# Designing a minibinder for a Catenulispora anti-sigma factor

The target is a putative anti-sigma regulatory factor and serine/threonine protein kinase from Catenulispora, possibly just one domain of the protein.

Target sequence: MTQSVEAAPRHSRIRTQRGPSAVLTVPARKDYVVIIRSAVAQLAACAGFTTREISDLRLAVNEACALLVTGQQSTGVIECRADVGAALNDAPGDVLRVTLAAPTGAFDTPDTDGLGWTMMTALVDAVAWAQDGVTARVDLKVRRGVRTG

Starting binder, 65 residues: DDDDENLFYLGARPIREVEGRVTILIRARNPNGKILYFLTIEDPDGNFRKKRITEEQFDRFAREA

Modelled complex:
């Protein structure tokens, strides 16, 4: 069965404002986490996030990468996908989403009562963990607020 | 929350520092005499986050530091 997909939807009532995005891959080792932190921080800066939001995000990304690296002994990679977009209609401000994915063993679910997880929940607006077969994923979400100060 | 107001800090223990952000465990008492435990993340530029934690988490995080 062959499926053809037309690219012209009949109606769209939502204007999605696309902001900056990035995808990068580094070795799944502690030494390379700084590259992910720097790239995500720069993306957030270019998108107009505040210094406070950027500082919090840098630290949350650090903790998320630590969870992914600690759970494996591998030559694999961390794939970071980051994008800034508008939330669905009526949501305040832009949303930065960061998805960090790495190979993992089946035994390495995160300790959501642990220090790293607790820090992430204090720093960003949403944190989620998912495992799809042999890939673990941490999702971070930061809403850009209106900040003056 | 209301429980978190007007705290009298009984102790503060830094347990981690990453890029100038210091994570601190705090034990405090509110005006009603209730003992509360917090994880804070601070830096000298005034970036401050606070998360209420359980006594068990406080003890665990302190032990693992």
């Amino acid at each position: 069965m062959t499926q053809s997909v037309e690219a012209a939807p009949r109606h769209s009532r939502i204007r999605t404002q696309r902001g900056p995005s990035a995808v990068l891959t580094v070795p799944a080792r502690k030494d390379y986490v700084v590259i992910i932190r720097s790239a995500v921080a720069q993306l957030a800066a270019c998108a107009g996030f505040t210094t406070r939001e950027i500082s919090d995000l840098r630290l949350a990304v650090n903790e998320a990468c630590a969870l992914l690296v600690t759970g494996q002994q591998s030559t694999g990679v961390i794939e970071c996908r980051a994008d800034v977009g508008a939330a669905l209609n009526d949501a305040p401000g832009d949303v930065l989403r960061v998805t960090l994915a790495a190979p993992t063993g089946a035994f390495d679910t995160p300790d959501t009562d642990g220090l790293g997880w607790t820090m992430m929940t204090a720093l960003v607006d949403a944190v989620a963990w998912a495992q799809d077969g042999v890939t673990a994923r941490v999702d971070l979400k930061v809403r850009r607020g209106v900040r003056t100060g | 929350d209301d429980d978190d107001e007007n705290l009298f800090y009984l102790g503060a223990r830094p347990i981690r520092e990453v890029e100038g952000r210091v994570t601190i465990l705090i034990r405090a008492r509110n005006p009603n005499g209730k003992i509360l435990y917090f994880l804070t993340i601070e830096d000298p530029d005034g970036n401050f986050r606070k998360k209420r934690i359980t006594e068990e988490q406080f003890d665990r995080f302190a032990r693992e530091a």

The site is mostly helical. Target residues L59, L115, M119 and L123 provide a greasy surface, accompanied by positive R37, R52 and R58, negative D56 and E63, and a loop carrying D111, D113 and G114. The binder faces it with four strands and a helix.

Nothing here is measured in a lab: every structure and outcome is a computer prediction. Each candidate makes one or more swaps in the working design, the best binder so far, and is compared with it.

1. Our model suggests that I15->V, R16->K, E19->Q and T23->S together greatly hinder recognition of the target. The shorter V15 only grazes target L115, and neutral Q19 gives up salt bridges to target R37 and R58. K16 keeps the bridge to target E63, while S23 remains marginal against target M119. The losses probably add up, but no single swap can be blamed.

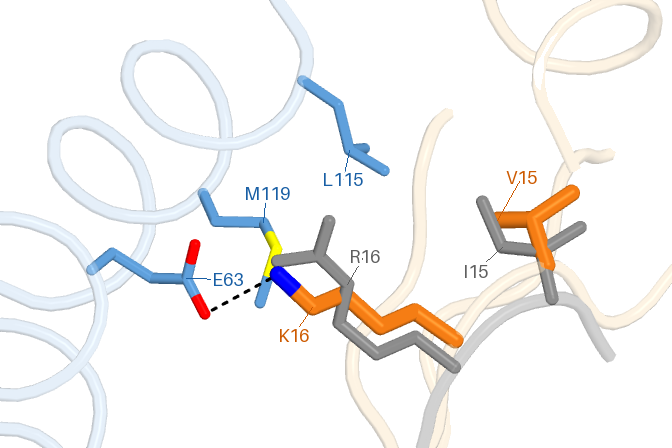
R16->K and I15->V near target E63, L115 and M119, with old side chains gray, new ones orange and target residues blue. Only one of the repeated predictions is pictured each time, with dashes for its possible hydrogen bonds; the text goes by what most predictions agree on, which may be fewer bonds.

2. Scoring of R21->Y places its predicted binding below the working design. On the second strand, R21 hydrogen-bonds to both the side chain and backbone of target S55 and forms a salt bridge with target D56. Tyrosine keeps one hydrogen bond and the packing on target L59, but has no charge to offer D56, which likely explains the drop.

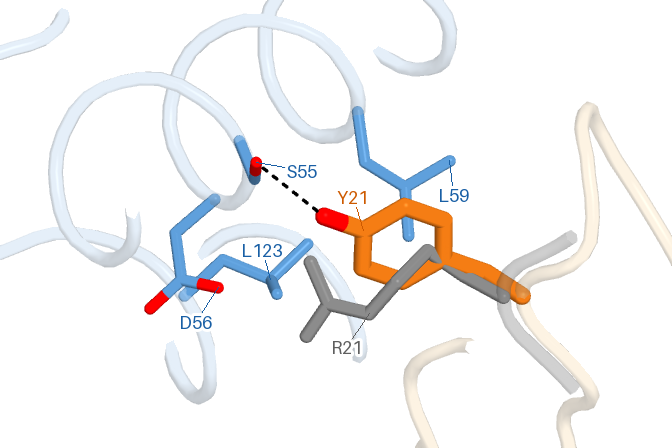
R21->Y beside target S55, D56, L59 and L123.

3. As a result of E5->R, R21->H, R60->H and F61->L, much of the predicted affinity is lost. The binder adopts a different pose, with loop residue R5 against target P20, S21 and C46. Positions 21, 60 and 61 all lose steady contact, so the new interactions seem a poor substitute for the original ones.

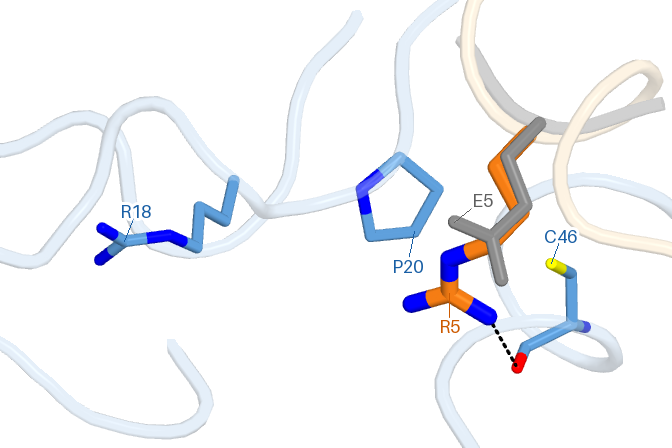
E5->R near target R18, P20 and C46, with the old binder laid onto the new pose.

4. If R16->F, N47->H, R49->D and F61->L are tested together, they should come out far behind the working design. The model cannot place this candidate confidently. It removes the arginines that pair with target E63 and D56, and a negative D49 could repel D56, though the individual effects cannot be separated.

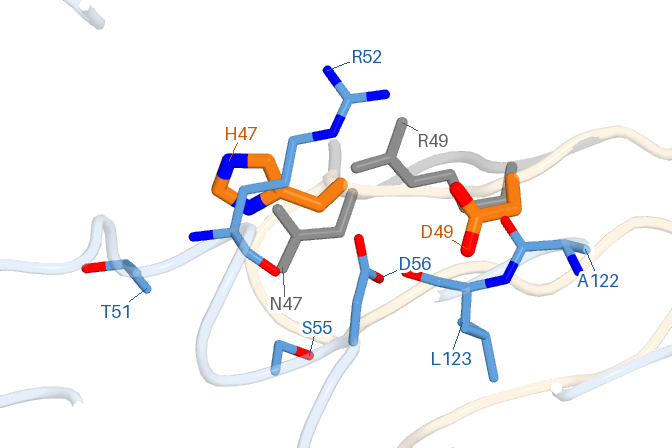
R49->D and N47->H laid onto the earlier pose, near target T51, R52, S55, D56, A122 and L123.

5. Our model suggests that R60->I strongly hinders recognition. From the binder's helix, R60 forms a salt bridge with D111 in the target's loop. Isoleucine is short and uncharged and makes no steady contact. With only one swap involved, this is good evidence that the charge pair matters.

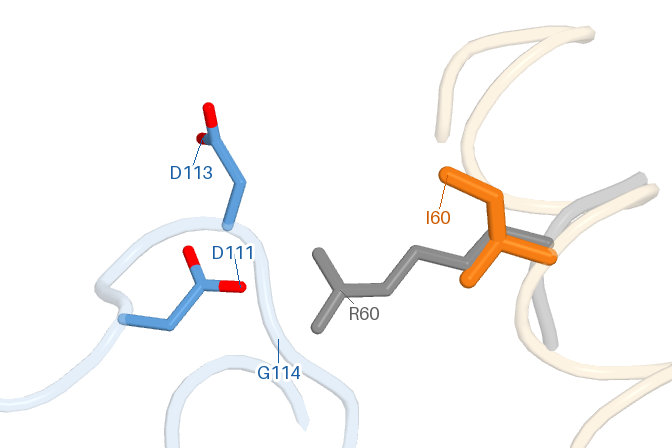
R60->I beside target D111, D113 and G114.

6. With F61->L alone, predicted binding falls below the working design. The helix's F61 ring lies across target D113, G114, L115 and T118, whereas leucine reaches only G114 and L115. Nearby, binder Q57 loses its hydrogen bond to the D113 backbone. Some new packing appears elsewhere, but apparently cannot replace the broad ring.

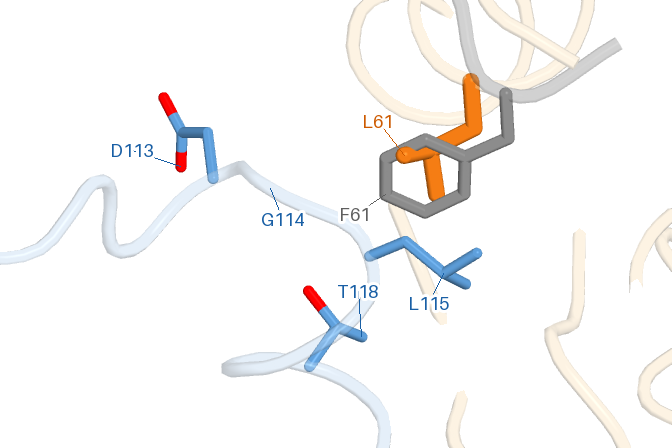
F61->L against target D113, G114, L115 and T118.

7. As a result of V18->I, T23->V, N47->D and K50->R, predicted affinity is gained. I18 still rests on target L59, and V23 packs against target M119, which threonine only brushed. D47 adds a salt bridge to target R52, as does the unchanged binder residue D43, while R50 has no steady contact. A few contacts disappear, including binder E19's bridge to target R37. Better greasy and charge matching is a plausible explanation, but the credit belongs to the group. All four swaps enter the working design.

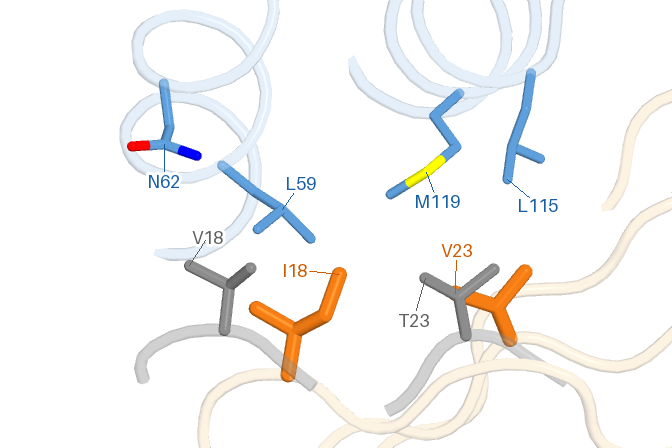
V18->I and T23->V near target L59, N62, L115 and M119.

8. A candidate with I18->W, L39->Y, K51->F and F61->L should come out far behind the working design. No reliable pose emerges. Three aromatic side chains replace strand residues that sit against target L59, T118, T121 and A122, so crowding is possible. The candidate also repeats the leucine at 61 that fared poorly alone.

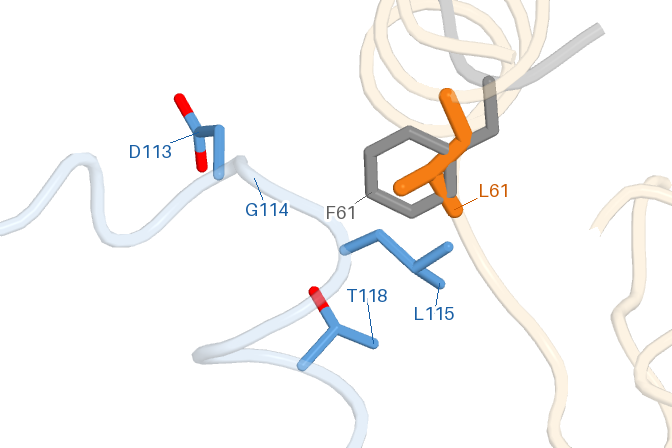
F61->L with target D113, G114, L115 and T118.

9. Our model suggests that I15->M, R21->F, I41->V and R60->Y severely hinder recognition. The binder's placement is too uncertain to read new contacts. Losing the arginines that pair with target D56 and D111 fits the earlier single swaps, although changes to the packing on target L115, M119 and L123 may contribute.

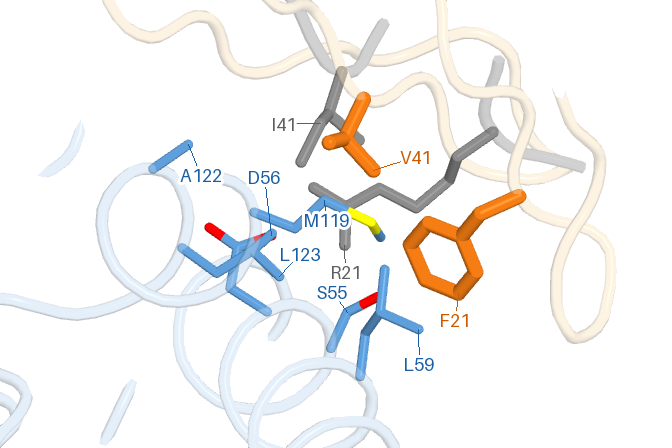
R21->F and I41->V near target S55, D56, L59, M119, A122 and L123.

10. Scoring of D47->E puts its predicted binding about level with the working design. On the fourth strand, the longer glutamate loses the salt bridge and hardly meets target R52, while binder E19 regains its bridge to target R37. Either these changes offset each other or the bridge from 47 is dispensable. D47 stays.

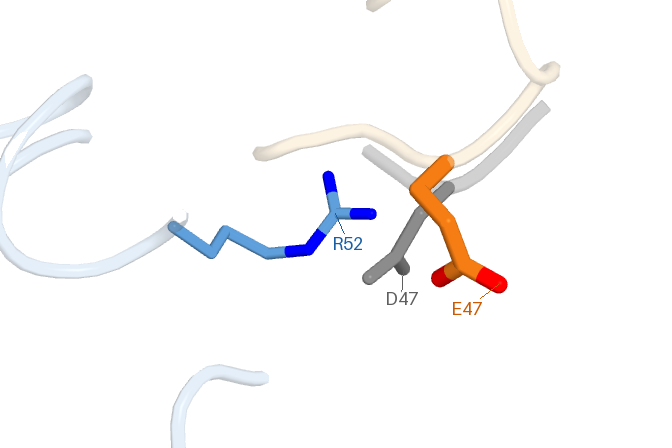
D47->E beside target R52.

11. As a result of L39->K, predicted affinity is lost. L39, on the third strand, packs against target T118. Lysine makes no steady contact, and the binder changes pose. A charge is probably unwelcome so close to the target's greasy surface.

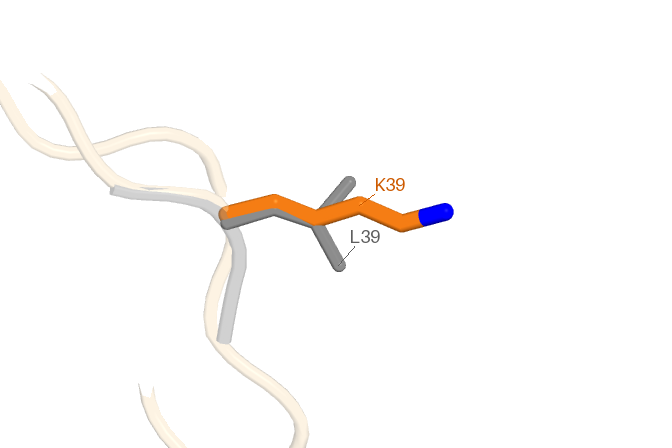
L39->K, with the old binder laid onto the new pose and no target residue close enough to draw.

12. If R16->Y, I41->M, D45->Y and F61->Y are tested together, they should trail the working design. Y61 adds hydrogen bonds to target T118 and the backbone of D113 and G114, and M41 keeps the packing on target M119 and L123. However, Y16 trades the salt bridge with target E63 for a hydrogen bond, and binder positions 43 and 45 both lose their bridges to target R52. The lost charge pairs may outweigh the additions.

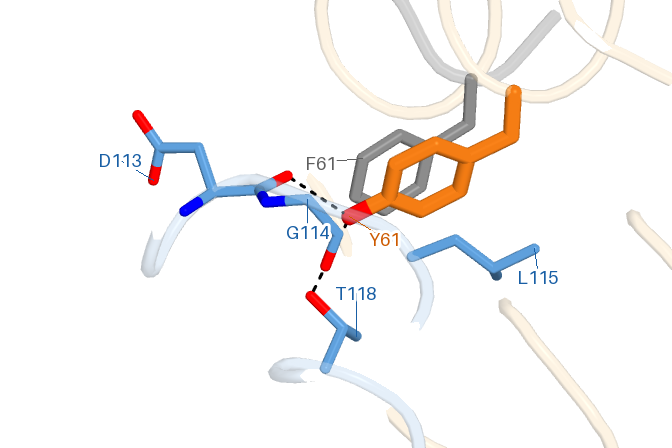
F61->Y against target D113, G114, L115 and T118.

13. Our model suggests that V23->F, D45->N, I53->K and F61->I greatly hinder recognition. The prediction settles on no convincing arrangement, so contacts cannot explain the result. Possible causes include extra bulk against target M119, a missing charge partner for target R52 and the loss of the ring at binder position 61.

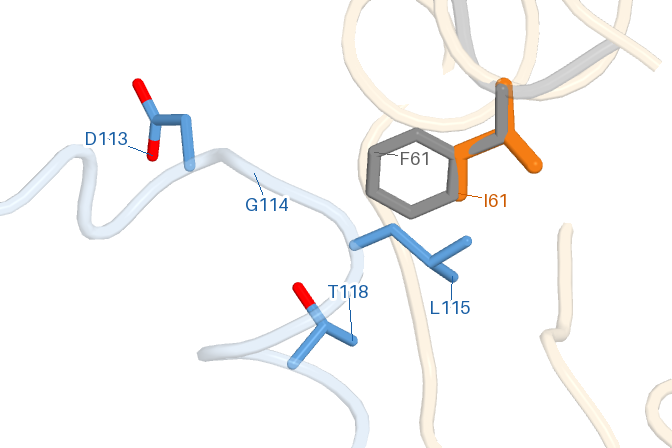
F61->I laid onto the earlier pose, near target D113, G114, L115 and T118.

14. For R16->W, predicted binding ranks below the working design. On the first strand, tryptophan packs against target E63, L115 and M119, but gives up arginine's salt bridge to E63. Touching more of the target appears to be worth less here than matching its charge.

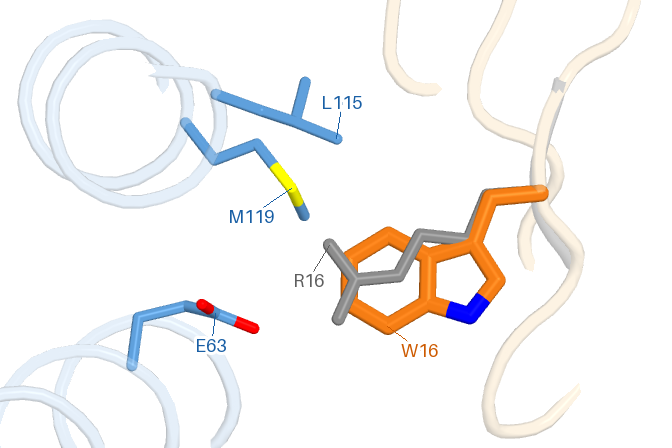
R16->W near target E63, L115 and M119.

15. As a result of E19->M, predicted affinity is gained. In the loop after the first strand, glutamate forms a salt bridge with target R58. Methionine instead packs against target R37, R58, L59 and N62, while binder R21 comes off L59. Arginines have greasy stems beneath their charged tips, and a flexible nonpolar side chain may use those stems and L59 better than an acid can. M19 joins the working design.

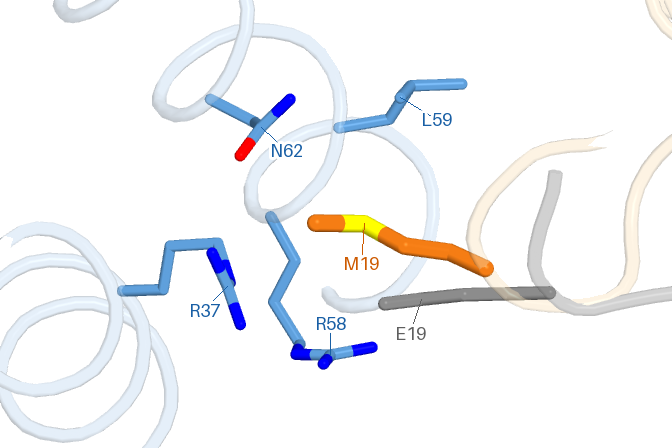
E19->M among target R37, R58, L59 and N62.

16. If R49->A is tested, it should come out roughly level with the working design. On the fourth strand, R49 bridges to target D56 and packs on target A122, but also sits close to the like-charged target R52. Alanine makes only glancing contacts. Removing an attraction and a repulsion together may cancel out, and R49 stays.

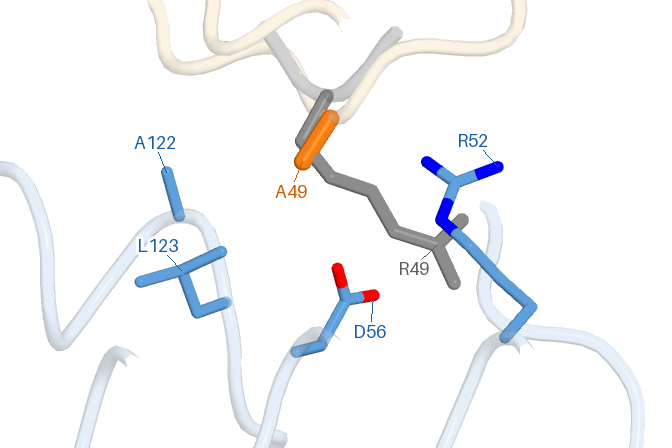
R49->A near target R52, D56, A122 and L123.

17. Our model suggests that R49->W hinders recognition. Tryptophan packs on target R52 and D56 and hydrogen-bonds to D56, but loses the salt bridge and the packing on target A122. Since alanine is tolerated, the missing bridge alone is an unlikely cause. The rigid, bulky ring may fit poorly here.

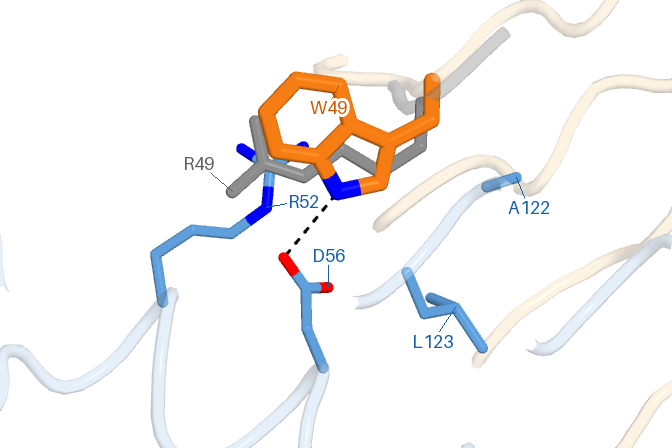
R49->W near target R52, D56, A122 and L123.

The best design overall is candidate 15, carrying V18->I, E19->M, T23->V, N47->D and K50->R. It is predicted to bind better than the starting design, with a confidently modelled interface.

Final sequence: DDDDENLFYLGARPIREIMGRVVILIRARNPNGKILYFLTIEDPDGDFRRKRITEEQFDRFAREA

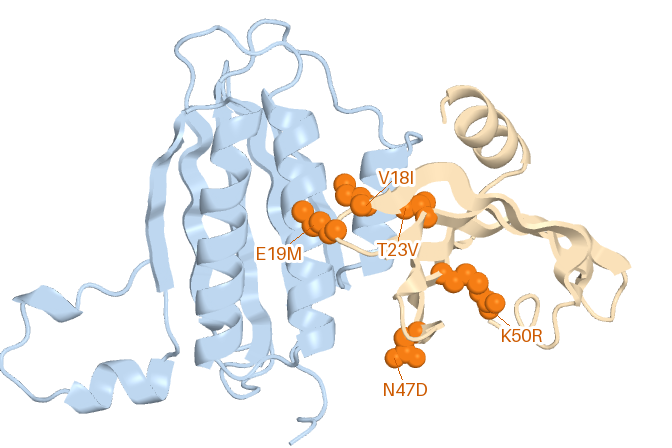
The final complex, with the target pale blue, the binder pale orange and side chains that differ from the start as orange spheres.

For this target, the predictions favor a greasy center with well-placed charges around it. Binder I15, I18, V23, L39 and I41 cover target L59, L115, M119 and L123. Methionine at 19 extends that packing to target R37 and R58, and phenylalanine at 61 covers the stretch from target D113 to T118. Around them, the model prefers arginines at binder positions 16, 21 and 60, paired with target E63, D56 and D111, with the largest single-swap penalty at 60. Acidic residues near target R52 look helpful, although the evidence comes from combined swaps. Position 47 accepts either acid, and 49 accepts arginine or alanine.

The changes to avoid, by these predictions, are trading the three key arginines for uncharged side chains, putting lysine at 39, shrinking the ring at 61 to leucine and placing tryptophan at 49.